Reading a nanobody interface, edit by edit

The target, a bacterial protein annotated as "pathogenicity locus": MTTESRSADRALRSLQSLPGIGPSLAADLARLGFREPEDLAGQDGLTLFRMLEAHTGLRQDPLVLDAFRCACHSASSLEHDKELIKPWVWARTRPSRMELALM

The starting nanobody: QVQLQESGGGLVQAGGSLRLSCKASGITVSNYLMTWYRQAPGKERELVALILTRGRANTVDSVKGRFTISRDNVQNTVYLEMNNLKPEDTAVYYCNANNGELNEDYWGQGTQVTVSS

Folding the sequences together gives this model.
């Protein structure tokens, strides 16, 4: 296992500590250059969602937007509303596909 | 007033090199997620490279090893060094500055890169 492979594995485990971030999304974030939860502090989940779509060339499931918004919120503060660490809560304020296209 | 001004685009033959610049005013680039996107005619805008506020840089797989993003905090400028250019790299290249905590998202007007075969 190379030094790069060990670093990638560490990033995957570290990123999965964020609520809503499973192995697949952790891999996506790592490919974008995010390695640890602190890298998401101050970032915007919608921006990450659009970066992933621009990176893959594929539209992503809206649930990914919910997960990224939840993760960015969770990374930005030490104290959180217990509802806002639940990814599905973010669906309530999710932009429509039309609103996303206007960005 | 915030402005991002891209420059350094142009016409180049395949295999050639260009360095794009994104000069920022009204913000400090090290406080923003700085990203290069590109858009070819008739295609959707795609991610090319980014540099985090913490300084970690990344390029997408299609340009990895050929393109390098960097940041000069003294000149308040972000660069995209492009080597071994290919016709499929032909696009308008856009600089973006984003800070989610401040709800700020800024775009430059773009610079054309044309790679002839």
């Amino acid at each position: 296992m190379t030094t790069e492979s060990r670093s990638a594995d560490r990033a995957l485990r570290s990123l999965q500590s964020l609520p809503g971030i499973g192995p697949s999304l952790a891999a996506d974030l790592a490919r974008l250059g995010f390695r640890e939860p602190e890298d998401l502090a101050g970032q915007d989940g919608l921006t990450l969602f659009r970066m992933l779509e621009a990176h893959t060339g594929l539209r992503q499931d809206p649930l990914v937007l919910d997960a990224f918004r939840c993760a960015c919120h969770s990374a930005s503060s030490l104290e959180h509303d217990k509802e806002l660490i639940k990814p599905w809560v973010w669906a309530r304020t999710r932009p429509s596909r039309m609103e996303l296209a206007l960005m | 007033q915030v402005q991002l001004q891209e420059s350094g685009g142009g016409l180049v033959q395949a295999g050639g090199s260009l360095r794009l610049s994104c000069k920022a005013s009204g913000i400090t680039v090290s406080n923003y997620l700085m990203t290069w996107y590109r858009q070819a005619p008739g295609k959707e805008r795609e991610l090319v490279a980014l540099i985090l506020t913490r300084g970690r840089a990344n390029t997408v797989d299609s340009v990895k090893g050929r393109f390098t993003i960097s940041r000069d905090n003294v000149q308040n400028t972000v660069y995209l060094e492009m080597n071994n250019l290919k016709p499929e790299d032909t696009a308008v290249y856009y600089c973006n500055a984003n800070n989610g905590e401040l709800n700020e998202d800024y775009w430059g007007q773009g610079t054309q890169v044309t790679v002839s075969s």

The site is a patch of helices and loops. The binder's CDR2 faces a target stretch containing nonpolar L32 and F34 and acidic E36 and D39. CDR3 lies along target G42 and T47, while CDR1 and the framework reach target M51, A54 and H55. Residues are numbered sequentially along each chain, without an antibody scheme. All structures and binding effects here come from computation rather than experiment. Each mutant is made from, and compared with, the best design so far, called the template. Edits are always in the binder.

1. E101 in CDR3 rests against target G42, and their backbones share a hydrogen bond. What does the charge reversal E101K do? Prediction: affinity decreases sharply, and the model finds no reliable binding pose. A backbone bond need not depend on the side chain, so the old contacts do not explain this, though positive charge may be unwelcome here.

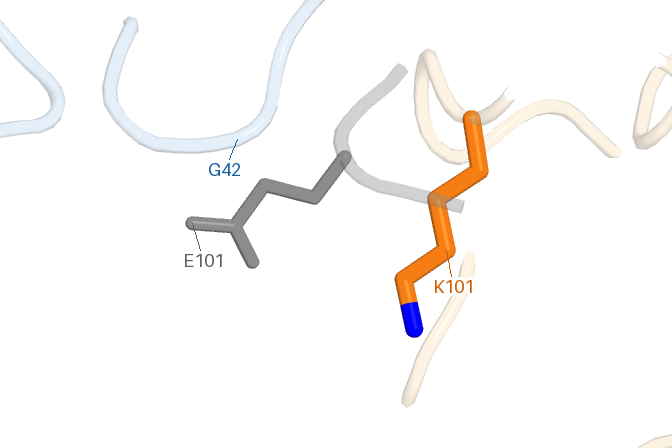
E101K beside target G42, with the old side chain gray, the new one orange and target residues blue. Throughout, dashed lines are the polar contacts of just the one model drawn; a bond that most other predictions lack is treated as absent in the text.

2. L50 in CDR2 leans on target M51. How does L50K, which ends a flexible chain with a charge, compare? Prediction: it greatly diminishes binding, leaving no dependable pose. Burying a charge against methionine probably costs water contacts that nothing replaces.

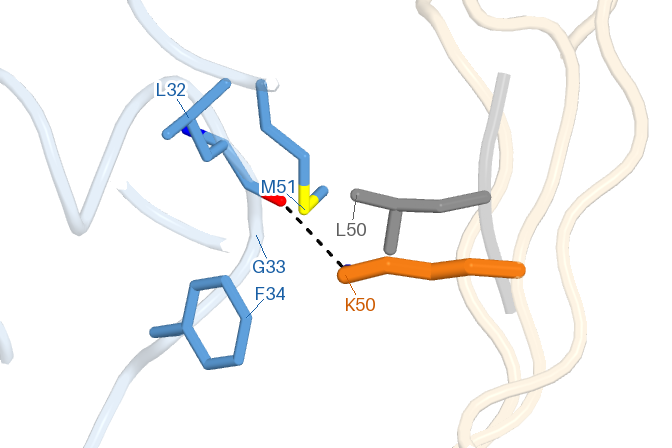
L50K with target L32, G33, F34 and M51.

3. What if that same leucine, touching target M51, becomes a large aromatic through L50W? Prediction: affinity increases greatly. W50 keeps M51, reaches target L32 and H55, and hydrogen-bonds to the L32 backbone. Tryptophan's broad ring and NH donor seem to suit a nonpolar patch with an available carbonyl, outweighing a few contacts lost elsewhere. This mutant becomes the template.

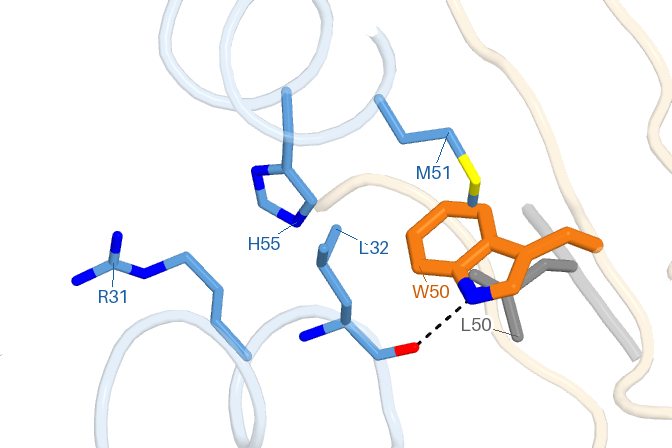
L50W with target R31, L32, M51 and H55.

4. T53 in CDR2 grazes target Q43. In CDR3, N98 hydrogen-bonds to target T47, and G100 bonds backbone to backbone with target G42. What follows from T53E, N98S and G100H together? Prediction: binding is much diminished. E53 gains a hydrogen bond to Q43, and H100 keeps its backbone bond while meeting target Q43 and D44. However, S98 loses T47, and binder L47 and W50 leave target H55. New contacts may come at the price of a poorer overall fit, but no single edit can be blamed.

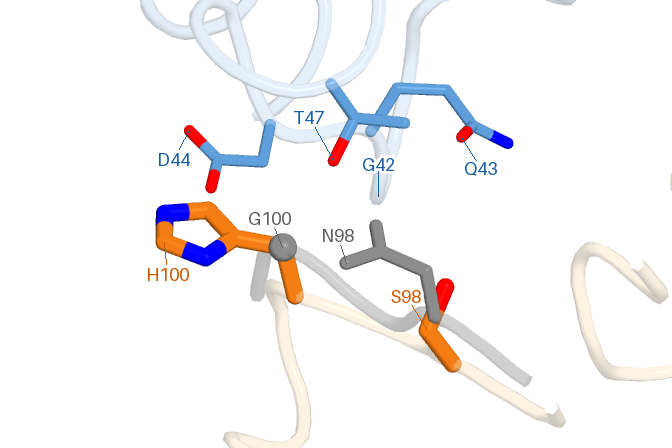
G100H and N98S with target G42, Q43, D44 and T47.

5. L52 in CDR2 sits against target F34, T53 skims target Q43, and G100 holds the G42 backbone. How do L52H, T53V and G100R fare? Prediction: affinity falls steeply, and no trustworthy pose emerges. A more polar neighbor for F34 or a bulky replacement for glycine could be responsible.

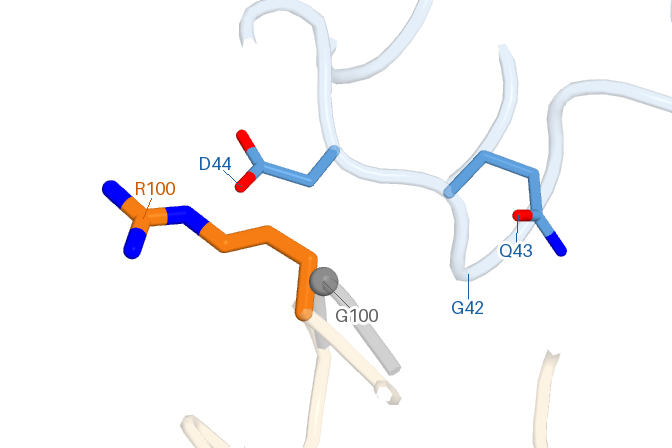
G100R with target G42, Q43 and D44.

6. N98 bonds to target T47, while its CDR3 neighbor N99 only brushes target G42. What about N98S with N99R? Prediction: the pair boosts binding. This time serine keeps the T47 hydrogen bond, and R99 lies loosely near target G42 and D44. Binder Y37 gains a bond to target R50, although E101 loses its backbone bond. Arginine may complement acidic D44, but no salt bridge appears and the cause stays uncertain. Both edits enter the template.

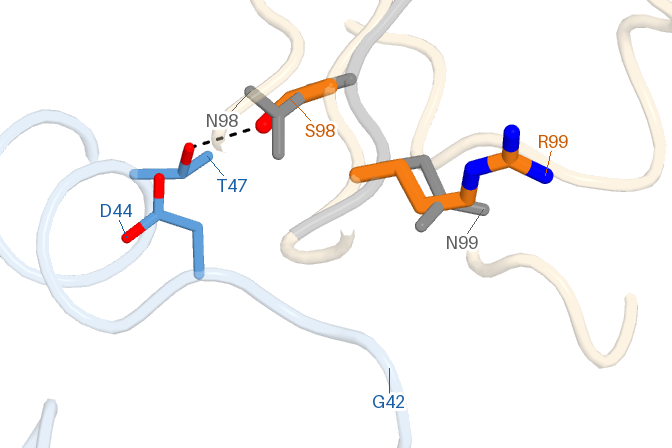
N98S and N99R with target G42, D44 and T47.

7. S30 in CDR1 has no lasting target contact, and in CDR3, E101 and N103 just skim target G42 and D44, respectively. What do S30R, E101D and N103G bring? Prediction: affinity increases. D101 forms a salt bridge with target R69, despite lying near the like charge of D44. R30 and G103 contribute little directly, but unedited L102 now bonds through its backbone to D44 and nestles against target L46 and R69. The shorter acid and flexible glycine may together reseat the loop. All three edits are carried forward.

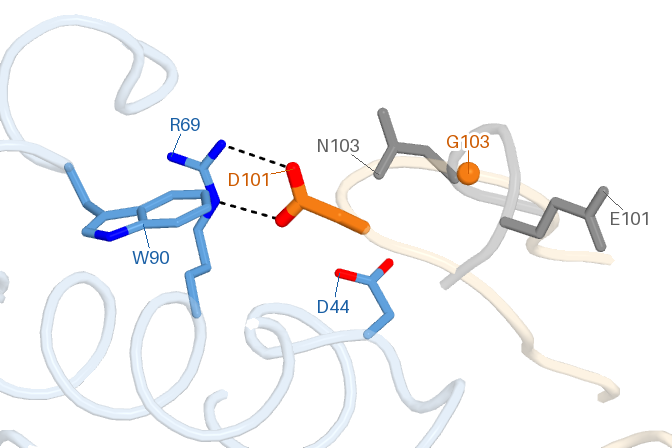
E101D and N103G with target D44, R69 and W90.

8. Three leucines touch the target: L33 in CDR1 at Q43 and M51, L52 at F34 and D39, and L102 at L46, R69 and P95. What happens with L33Q, L52S and L102W? Prediction: binding is severely diminished, with no convincing pose. Two nonpolar contacts turn polar while the third grows much larger, and any of these could spoil the fit.

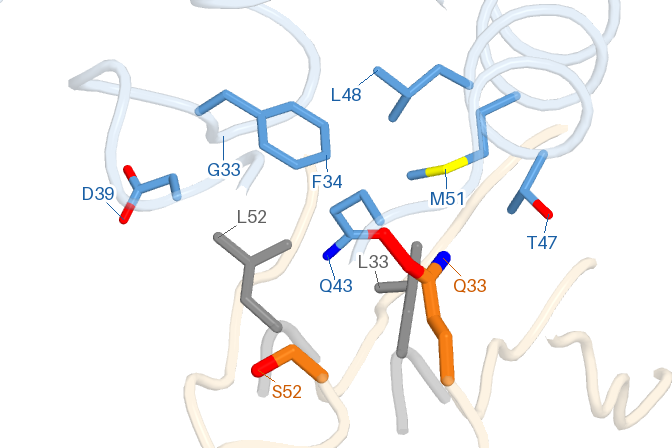
L33Q and L52S with target residues including F34, D39, Q43 and M51.

9. R54 in CDR2 forms salt bridges with target E36 and D39, and G100 bonds to the target G42 backbone. Where do R54E and G100Y lead? Prediction: a large decrease in affinity. Y100 keeps the backbone bond and touches target D44, but E54 loses both bridges and puts negative charge beside D39. Repulsion is a likely cause, though the tyrosine may contribute.

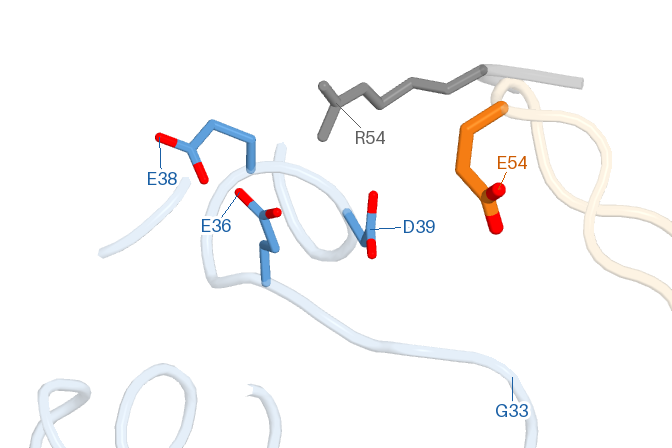
R54E with target G33, E36, E38 and D39.

10. L33 lies against target Q43 and M51. What does the extra bulk of L33W do? Prediction: it diminishes binding. W33 keeps both partners and adds target F34, T47 and L48, so the contacts alone do not explain the decline. The ring may crowd a space better sized for leucine.

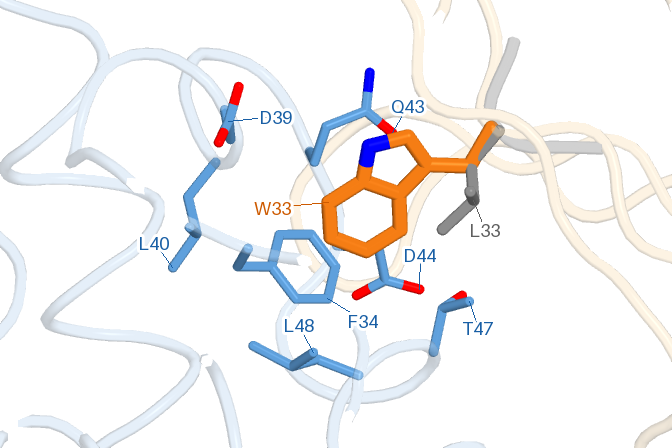
L33W with target residues including F34, Q43, T47 and L48.

11. R56 in CDR2 bridges to target D39, bonds to the G33 backbone and lies along R35, while L102 fits against target L46, R69 and P95. How do R56P and L102F compare? Prediction: affinity drops substantially. P56 merely brushes G33, and F102 has no stable partner. Proline cannot supply arginine's charge or hydrogen bond donors, and phenylalanine may be the wrong shape, so both ends of the interface probably suffer.

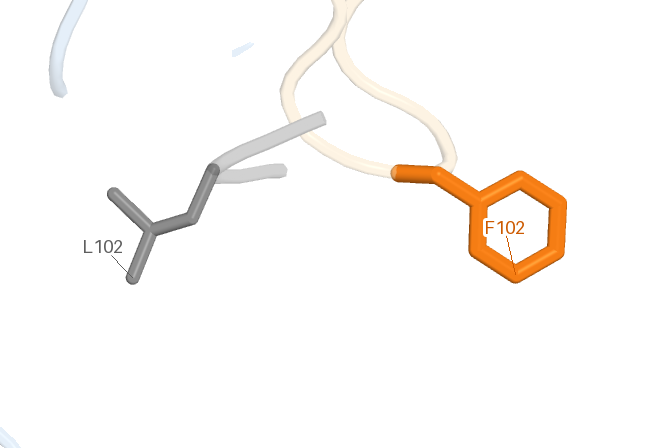
L102F, with no target residue near enough to draw.

12. In CDR3, G100 bonds to target G42, L102 rests on target L46, R69 and P95, and D105 forms a salt bridge with target R50. What comes of G100S, L102V and D105S? Prediction: binding is greatly diminished. S100 adds a bond to the target Q43 backbone, but V102 and S105 lose their partners, and D101 loses its bridge to R69. One extra hydrogen bond apparently cannot offset a loosened loop.

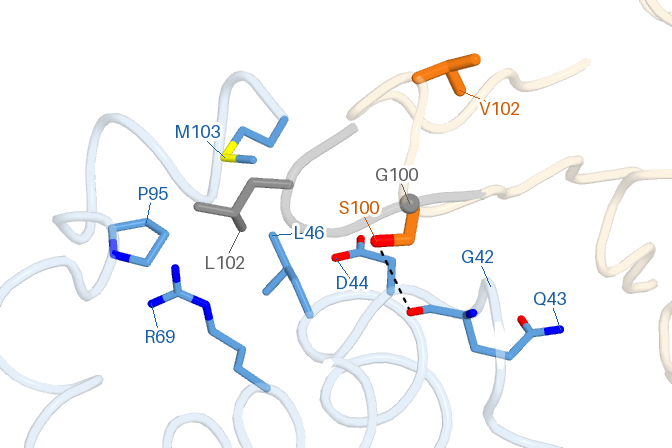
G100S and L102V with target residues including Q43, L46, R69 and P95.

13. L102 touches positively charged target R69 as well as nonpolar L46 and P95. What does L102E do alone? Prediction: affinity decreases. Glutamate finds no lasting contact, even with R69, and neighboring D101 loses its bridge to that arginine. This single edit suggests that leucine's packing helps hold the loop in place.

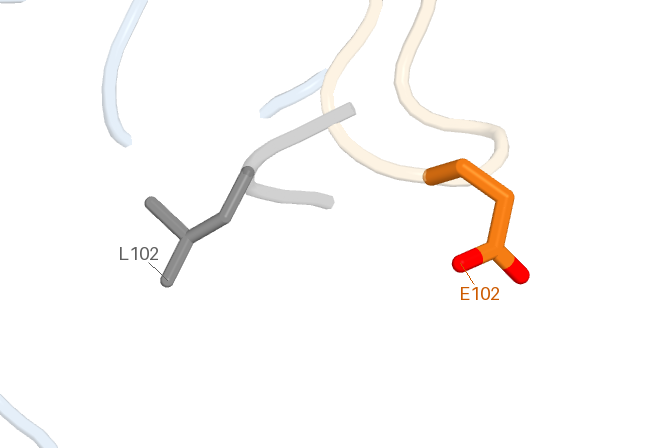
L102E, with no target residue within drawing range.

14. L52 meets target F34 and D39, L102 lies against target L46, R69 and P95, and D105 pairs with target R50. How do L52F, L102H and D105N perform? Prediction: they diminish binding. F52 keeps F34 and trades D39 for G33, while H102 and N105 disengage. The CDR3 losses offer a plausible reason, since neutral asparagine cannot form a salt bridge and histidine is a poor mimic of leucine.

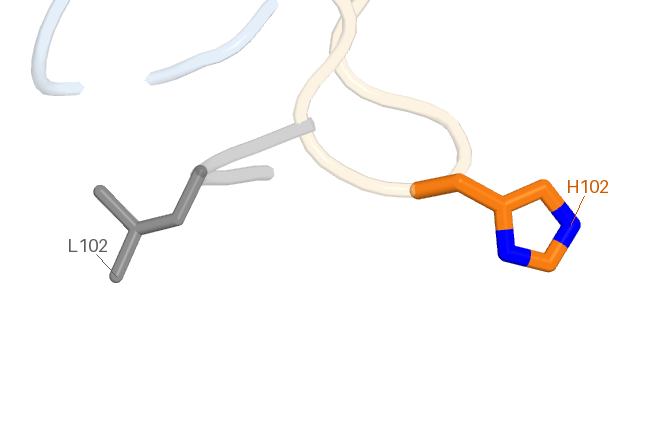
L102H, shown without any target residues.

15. R56 binds target G33 and D39, N58 in CDR2 lightly touches target L32 and G33, and S98 bonds to target T47. What is the effect of R56K, N58R and S98N? Prediction: affinity decreases steeply. N98 preserves the T47 bond, but K56 makes neither of arginine's bonds. R58 touches G33, and both new positive side chains lie near target R35. Lost pairing and added repulsion probably combine.

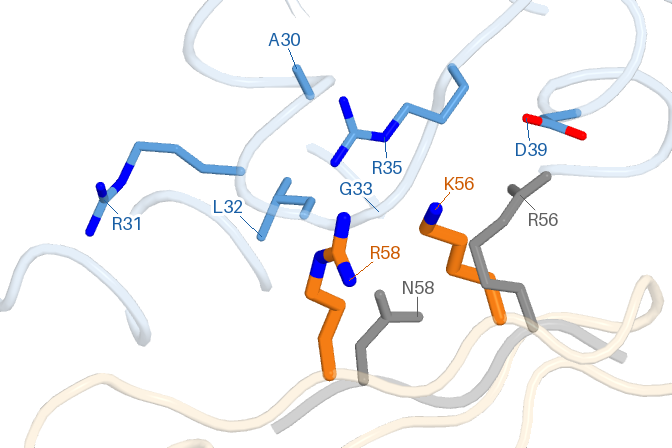
R56K and N58R with target residues including G33, R35 and D39.

16. L33 spans target Q43 and M51. What happens when L33V shortens it? Prediction: binding is diminished. V33 retains Q43 but no longer reaches M51, and binder R56 loses its bond to the target G33 backbone. With both valine and tryptophan faring worse, leucine appears to offer a suitable reach without excess bulk.

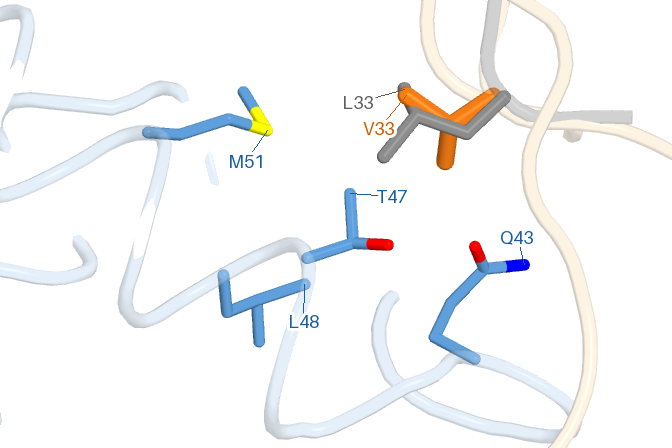
L33V with target Q43, T47, L48 and M51.

The best design overall is mutant 7, carrying S30R, L50W, N98S, N99R, E101D and N103G. Its modelled interface is confident, and its predicted affinity is far above that of the starting nanobody.

Its sequence: QVQLQESGGGLVQAGGSLRLSCKASGITVRNYLMTWYRQAPGKERELVAWILTRGRANTVDSVKGRFTISRDNVQNTVYLEMNNLKPEDTAVYYCNASRGDLGEDYWGQGTQVTVSS

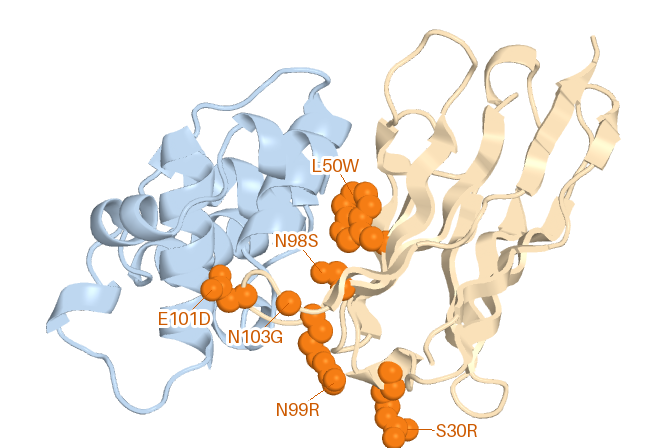
The final complex, with the target pale blue, the binder pale orange and side chains changed from the start as orange spheres.

What does this target want from a binder? The predictions favor nonpolar side chains of particular sizes: tryptophan at binder position 50 against target L32 and M51, leucine at 33 reaching M51, and leucine at 102 against target L46, R69 and P95. Single edits support these three choices. Binder L47 and L52 extend that packing to target H55 and F34.

Around these, the predictions favor matched charges, although the evidence comes mainly from combined edits. Binder R54 and R56 face the acidic patch at target E36 and D39, while binder D101, D105 and framework E44 pair with target R69, R50 and R59, respectively. Serine or asparagine at 98 can bond to target T47. Glycine is the safest choice at 100, though its replacements were never tried alone.

The predictions argue against lysine at 50 or 101, an acid at 54 or 102, resizing the leucines at 33 and 102, and extra positive charge beside target R35. More contacts do not by themselves mean better predicted binding.